# Binder edits against a bacterial zinc ribbon-containing protein

The target is a zinc ribbon-containing protein from bacteria.

Target sequence: MKIKEKTHQYRRNFKAVFVCEHCGYELEDWGYDDANYHENVIPNMKCPKCGKSSGKVTSRPDVPAGVVL

Starting minibinder sequence: GPPPPMGLTTRQFIIWYIDSEKSEARALGGELADRFIAELDEIKAIVKKMTEEEAEKFLEQVNEFITREMDAIEAAAS

Folding the sequences together gives this model.
């Protein structure tokens, strides 16, 4: 998910509308204005509707289910 | 400090925000910081009894208070 719009700022904290880049689902939640949150937390935030994040389009398993290396 | 947990209600966020700013004020120290921490403890007790609607209306007031006081504490510590 990504930030669509920051609606309020509270020192280092904010409230924002987040949007899924894949399905367009929107939610409003809290965020934090530091590099770690913007670079690592938000890009890995999974959409509650489709389960995808910004950094992933699809993942392919290295092995099929039930196969052990 | 750590970021707020996701999915907090506004009331829960205000409590988290208070605890975070108390920790910062305590690290800076001084008479202004000590008084601010005591005032925040009183405010937190009130917030714990609020409805979500009351907390949503209160958030802007508590933010103005925290911002003003932390600016003064940081200036005194510099």
């Amino acid at each position: 998910m990504k930030i669509k719009e920051k609606t309020h700022q509270y020192r280092r904290n904010f409230k924002a509308v987040f949007v899924c880049e894949h399905c367009g689902y929107e939610l409003e939640d809290w965020g934090y204005d530091d590099a770690n949150y913007h670079e690592n937390v938000i890009p890995n935030m999974k959409c509650p509707k489709c389960g995808k994040s910004s950094g992933k389009v699809t993942s392919r398993p290295d092995v099929p289910a039930g196969v052990v290396l | 400090g750590p970021p707020p947990p996701m999915g907090l209600t506004t009331r829960q966020f205000i409590i988290w925000y208070i605890d975070s700013e108390k920790s910062e004020a305590r690290a800076l120290g001084g008479e202004l910081a000590d008084r601010f921490i005591a005032e925040l403890d009183e405010i937190k007790a009130i917030v714990k009894k609020m409805t979500e609607e009351e907390a949503e209306k209160f958030l802007e007031q508590v933010n103005e208070f925290i911002t003003r006081e932390m600016d003064a504490i940081e200036a005194a510590a510099s």

All structures and binding effects described here are computational predictions, with no experimental measurements behind them.

## 1. Pro3Trp

Problem: How does Pro3Trp, in the binder's N-terminal loop, compare with the starting design?

Solution: The variant ranks higher and becomes the parent sequence, the design on which further edits are made. Pro3 rests against target Tyr32 and Tyr37. Tryptophan keeps both and reaches target Val41, while binder Pro2 gains contact with Tyr32. The broad indole ring probably covers this hydrophobic patch more fully.

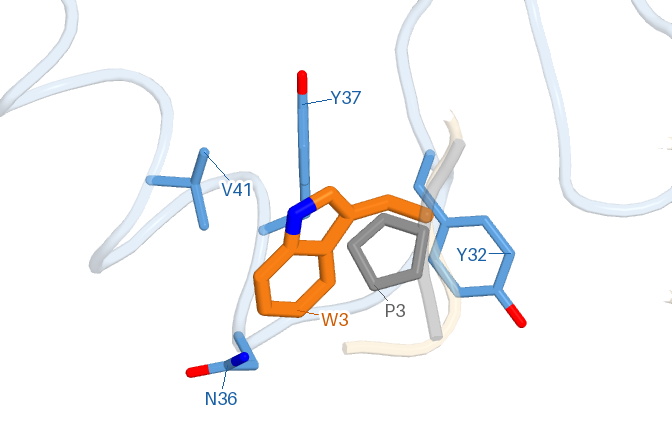
Pro3Trp is shown with target Tyr32, Asn36, Tyr37 and Val41, with the old side chain gray, the new one orange and target residues blue. Each close-up shows one of several predicted models, with close polar atoms joined by dashes; only those that persist from model to model count as bonds in the text.

## 2. Met6Pro/Asp71Asn

Problem: What follows from pairing Met6Pro in the loop with Asp71Asn in helix 3?

Solution: The pair outperforms the parent sequence in silico and is carried forward. Met6 lies against target Met45, whereas Pro6 only grazes target Asp29. Neutral Asn71 gives up the aspartate's salt bridge to target Arg11. These lost contacts do not explain the gain. Proline may stiffen the loop, but neither edit is tested alone.

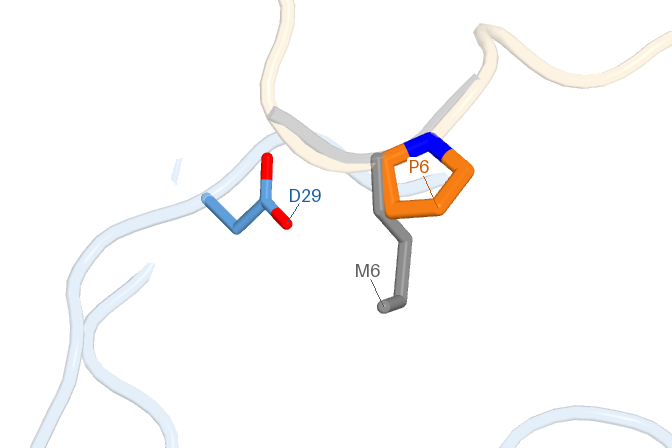
Met6Pro is shown near target Asp29, with the old binder overlaid on the new pose.

## 3. Phe13Trp

Problem: What does Phe13Trp in helix 1 do to the ranking?

Solution: It ranks lower and is dropped. Both rings contact target Tyr10, Asn13 and Trp30, so the extra bulk finds no new partner. The unchanged contacts leave the cause open, though phenylalanine may simply fit the space better.

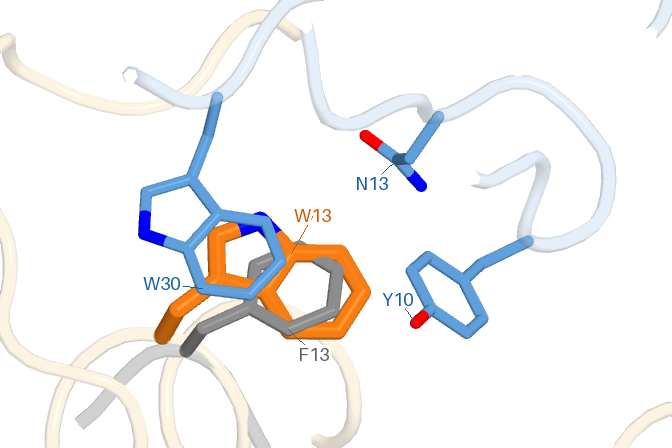
Phe13Trp is shown with target Tyr10, Asn13 and Trp30.

## 4. Pro2Leu/Gly7Phe

Problem: How do the loop edits Pro2Leu/Gly7Phe fare together?

Solution: This variant underperforms in silico, so the parent sequence stays. Leu2 loses most of proline's contact with target Tyr32, although binder Trp16 now reaches that ring. Phe7 keeps glycine's backbone hydrogen bond to target Asp29. A large hydrophobic group may be poorly suited beside that acid, but the edits' effects cannot be separated.

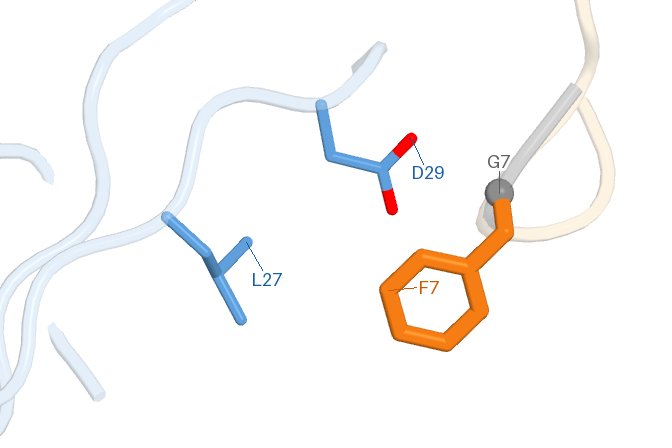
Gly7Phe is shown with target Leu27 and Asp29.

## 5. Trp3Lys/Thr10Pro

Problem: Where does Trp3Lys in the loop, combined with Thr10Pro in helix 1, rank?

Solution: It ranks far lower and is discarded. The variant cannot be placed reliably on the target, so its contacts are unknown. In the parent sequence, Trp3 covers target Tyr32, Tyr37 and Val41, and Thr10 brushes target Lys15 and Trp30. Lysine brings charge to a hydrophobic patch, and proline restricts the backbone. Either could be responsible.

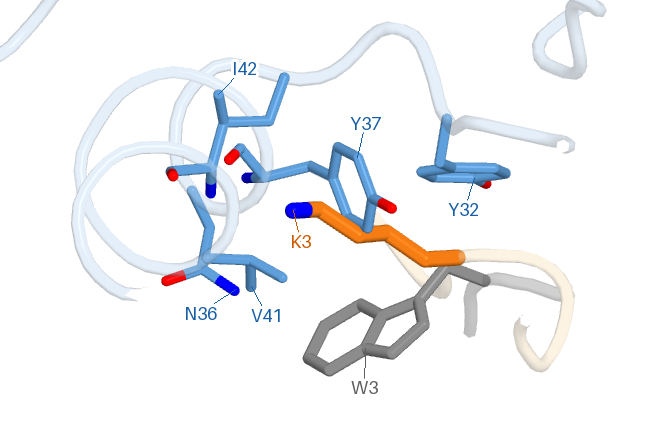
Trp3Lys is shown with target Tyr32, Asn36, Tyr37, Val41 and Ile42, with the variant overlaid on the earlier design's pose.

## 6. Trp16Thr/Asn63Tyr

Problem: What happens with Trp16Thr in helix 1 and Asn63Tyr in helix 3?

Solution: The ranking falls far lower, the binding arrangement becomes uncertain, and neither edit is kept. Trp16 had rested on target Asn13, and Asn63 on target Tyr10. Threonine may leave a gap at the first site, while tyrosine may crowd the second.

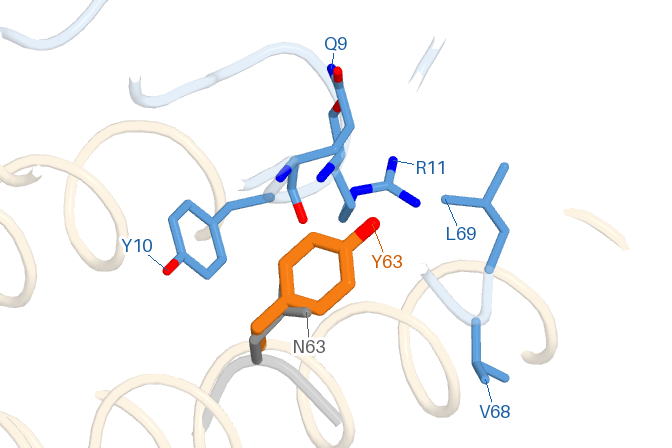
Asn63Tyr is shown with target Gln9, Tyr10, Arg11, Val68 and Leu69, with the variant overlaid on the earlier design's pose.

## 7. Pro2Gly/Thr10Val

Problem: How does Pro2Gly in the loop perform alongside Thr10Val in helix 1?

Solution: The variant ranks higher and is the new parent sequence. Gly2 largely gives up proline's contact with target Tyr32, which binder Trp16 now touches. Val10 settles against target Trp30, which threonine only skimmed. Exchanging a hydroxyl for a methyl group plausibly suits that aromatic surface, although the credit belongs to the pair.

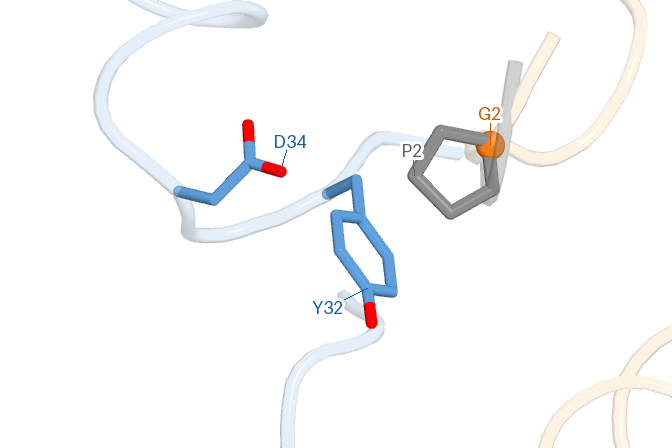
Pro2Gly is shown with target Tyr32 and Asp34.

## 8. Tyr17Trp

Problem: What is the effect of Tyr17Trp in helix 1?

Solution: The ranking is essentially unchanged, and the edit is not adopted here. Either ring lies against target Tyr10 and Arg11, consistent with aromatic faces suiting both tyrosine and arginine. The larger ring adds no partner, and binder Trp16 loses contact with target Tyr32.

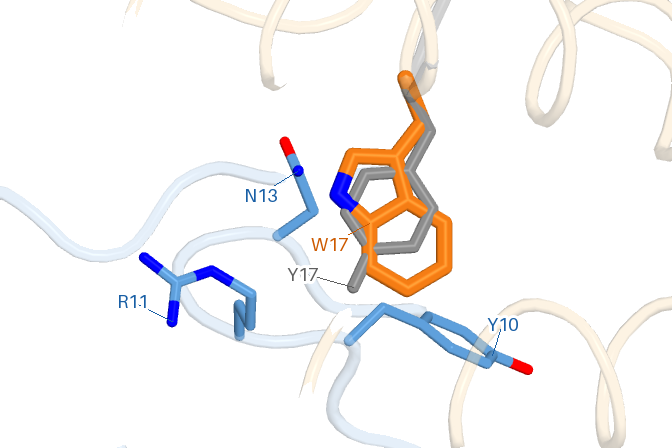
Tyr17Trp is shown with target Tyr10, Arg11 and Asn13, with the old binder overlaid on the new pose.

## 9. Gly7His/Tyr17Trp

Problem: How does Tyr17Trp fare when joined by the loop edit Gly7His?

Solution: The variant ranks level with the parent sequence, which is retained. His7 keeps the backbone hydrogen bond to target Asp29 and adds a side-chain bond to it. Trp17 preserves the contacts with target Tyr10 and Arg11, while binder Trp16 again leaves target Tyr32. The new bond brings no evident benefit, perhaps because it merely replaces bonds to water.

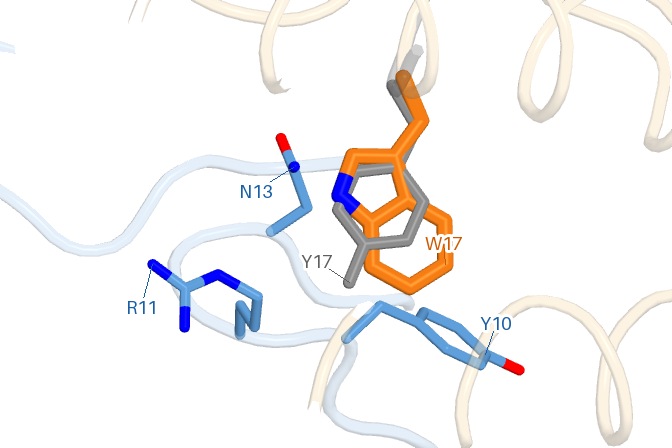
Tyr17Trp is shown beside target Tyr10, Arg11 and Asn13.

## 10. Glu74Leu

Problem: What does Glu74Leu, near the end of helix 3, change?

Solution: It ranks about the same and is set aside. Glu74 forms a salt bridge with target Arg11, which leucine scarcely reaches. That bridge appears dispensable, possibly because binder Glu21 also offers the arginine a negative charge.

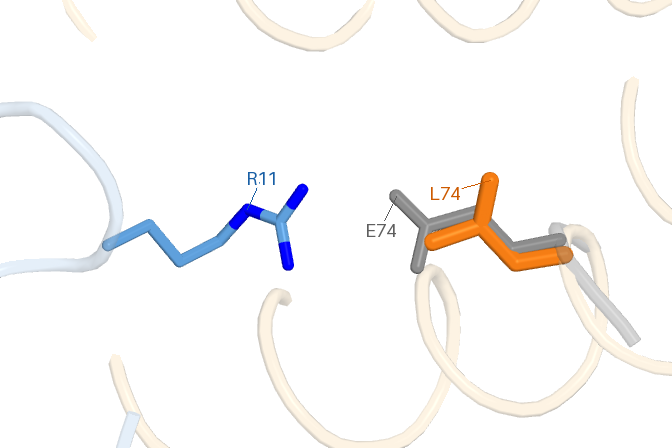
Glu74Leu is shown with target Arg11.

## 11. Tyr17Trp/Lys57Ala

Problem: How does Tyr17Trp perform with Lys57Ala in helix 3?

Solution: The two edits leave the ranking much as it was, and the parent sequence stands. Trp17 takes over tyrosine's contacts with target Tyr10 and Arg11, and binder Trp16 parts from target Tyr32. Neither lysine nor alanine at position 57 has lasting contact with the target, which fits the lack of effect.

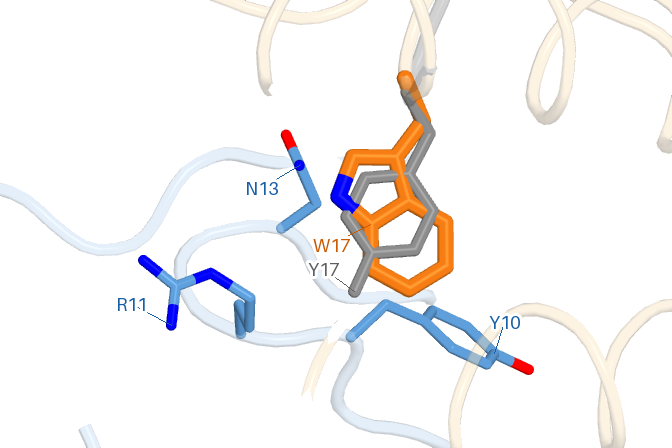
Tyr17Trp is shown near target Tyr10, Arg11 and Asn13, with the old binder superimposed on the new pose.

## 12. Leu8Asn/Asn63Val

Problem: What results from Leu8Asn in the loop together with Asn63Val in helix 3?

Solution: The variant underperforms by a wide margin in silico and is rejected, with no dependable placement on the target. Leu8 had lain against target Trp30 and hydrogen-bonded to it through the backbone, while Asn63 met target Tyr10. Polar asparagine is a poor substitute for leucine's hydrophobic surface, and valine's branching is unfavorable in helices. Both variants that replace Asn63 rank far lower, but each carries another edit that could explain it.

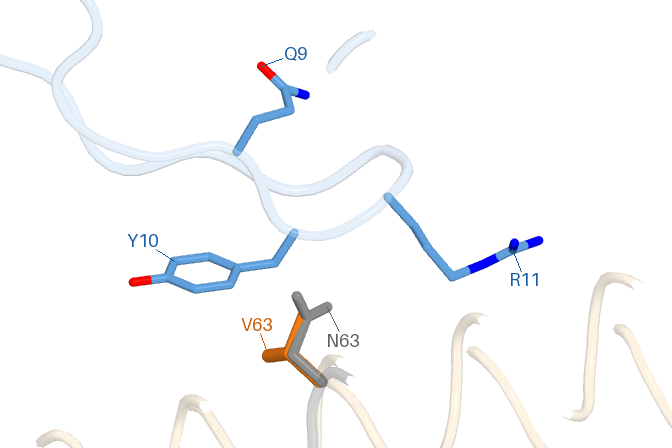
Asn63Val is shown with target Gln9, Tyr10 and Arg11, with the variant overlaid on the earlier design's pose.

## 13. Tyr17Trp/Glu74Leu

Problem: Where does the combination Tyr17Trp/Glu74Leu rank?

Solution: It ranks higher and becomes the parent sequence, although each edit alone made little difference. Trp17 maintains contact with target Tyr10 and Arg11, and Leu74 gives up the salt bridge to Arg11. Binder Asn71 now meets target Val68, while binder Trp16 loses target Tyr32. The edits may jointly let helix 3 settle differently, but the contacts do not establish this.

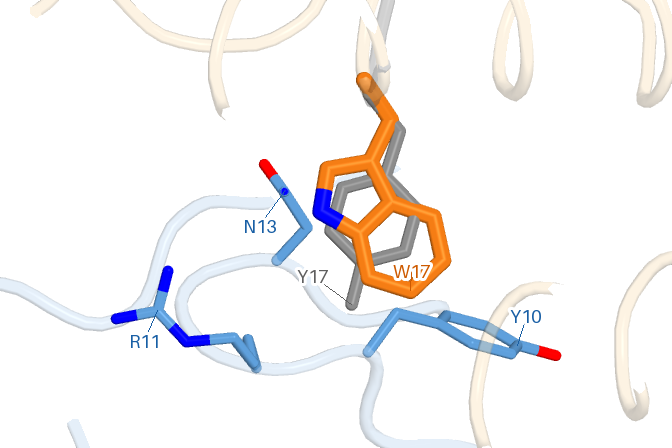
Tyr17Trp is shown with target Tyr10, Arg11 and Asn13, with the old binder laid over the new pose.

## 14. Ile66Leu

Problem: How does Ile66Leu in helix 3 compare with the parent sequence?

Solution: It ranks far lower and is not kept. Both isomers make only glancing contact with target Arg11, so direct contacts do not explain the drop. Binder Asn71 loses target Val68, suggesting that the altered branching may shift helix 3.

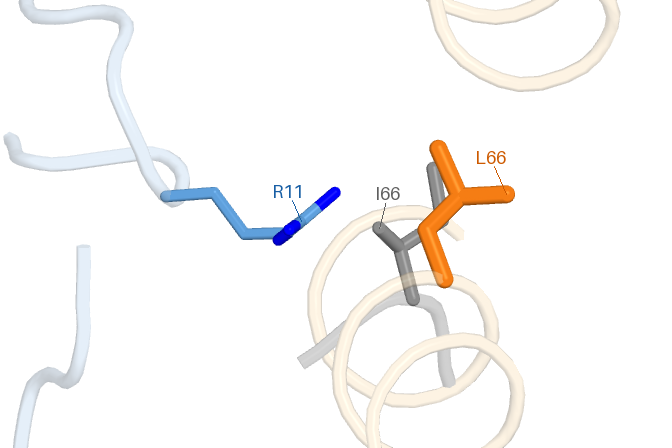
Ile66Leu is shown with target Arg11.

## 15. Trp3Val/Pro6His

Problem: What comes of the loop edits Trp3Val/Pro6His?

Solution: The pair underperforms heavily in silico and is discarded. Val3 still touches target Tyr32 and Tyr37 but no longer reaches Val41. His6 hydrogen-bonds to target Asp29, which proline only grazed, and binder Asn71 loses target Val68. Reduced hydrophobic coverage would fit the earlier gain from Pro3Trp, though a more flexible loop could also contribute.

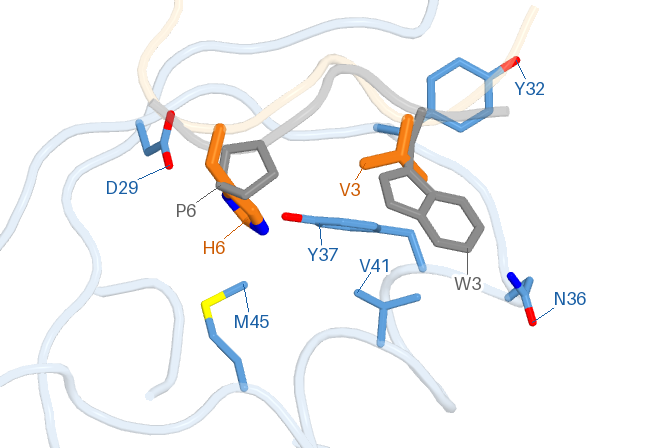
Trp3Val and Pro6His are shown with target Asp29, Tyr32, Asn36, Tyr37, Val41 and Met45.

## 16. Leu59Arg

Problem: How does Leu59Arg in helix 3 fare?

Solution: This single edit ranks far lower, so leucine stays. Leu59 sits against target Tyr10, whereas the arginine variant has no trustworthy modelled position on the target. A long, charged side chain probably disrupts the close hydrophobic fit around that ring.

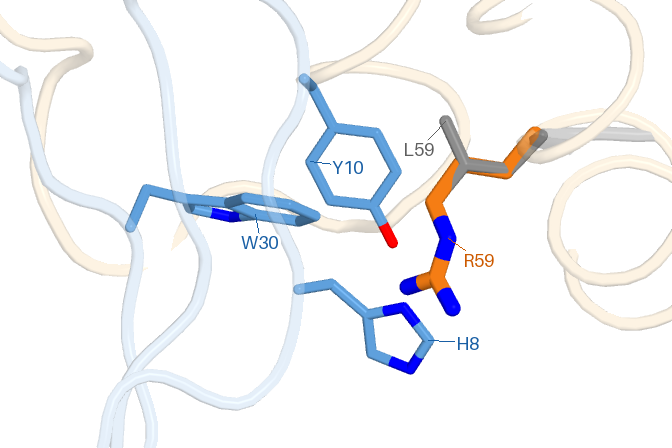
Leu59Arg is shown with target His8, Tyr10 and Trp30, with the variant overlaid on the earlier design's pose.

## 17. Met70Gly

Problem: What is the effect of Met70Gly in helix 3?

Solution: The variant ranks lower and is dropped. Methionine lies along target Arg11, a contact that nearly vanishes with glycine. Binder Glu24 also loses its salt bridge to Arg11, and binder Asn71 its contact with target Val68. Methionine may hold the arginine in place, and glycine may also loosen the helix.

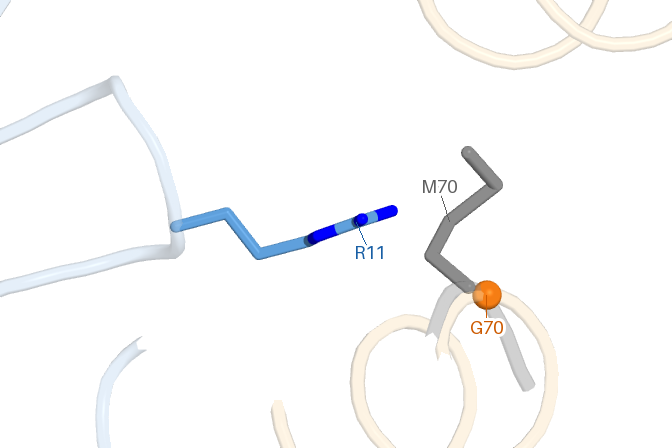
Met70Gly is shown with target Arg11.

## What this target wants from a binder

The best design is variant 13, which carries Pro2Gly/Pro3Trp/Met6Pro/Thr10Val/Tyr17Trp/Asp71Asn/Glu74Leu. It ranks far higher than the starting design, and its interface is predicted with confidence.

Final sequence: GGWPPPGLTVRQFIIWWIDSEKSEARALGGELADRFIAELDEIKAIVKKMTEEEAEKFLEQVNEFITREMNAILAAAS

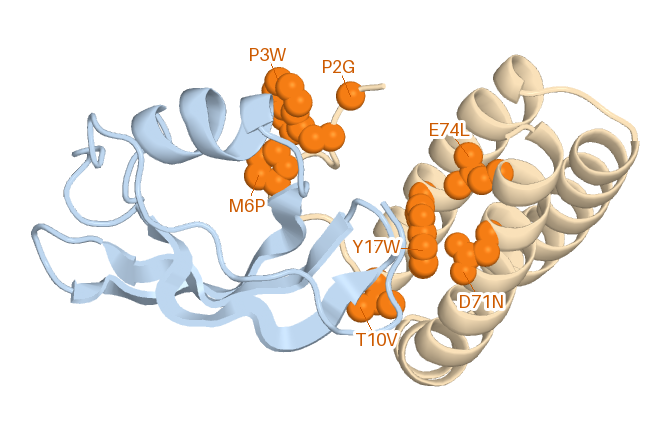
The final complex is shown with the target pale blue, the binder pale orange and side chains that differ from the start as orange spheres.

In the binder's loop, the predictions favor a large aromatic residue at position 3, covering target Tyr32, Tyr37 and Val41. Binder Pro4 lies against target Asn13, Trp30, Gly31 and Tyr32, while the backbones of binder Gly7 and Leu8 hydrogen-bond to target Asp29 and Trp30, respectively.

Around target Tyr10, Asn13 and Trp30, the favored design presents mostly hydrophobic side chains: Val10, Phe13, Trp16, an aromatic residue at 17, and Leu59, with polar Asn63 also meeting Tyr10. Target Arg11 is flanked by binder Trp17 and Met70 and forms salt bridges with binder Glu21 and Glu24, the latter also pairing with target Arg12. The acids at binder positions 71 and 74 appear unnecessary, and Asn71 instead contacts target Val68.

The predictions disfavor tryptophan at binder position 13, arginine at 59, leucine at 66 and glycine at 70. Paired edits also suggest caution in replacing Trp3, Leu8, Trp16 or Asn63. Overall, they favor preserving the close fit around the target's aromatic rings and Arg11 over adding side-chain hydrogen bonds to its Asp29.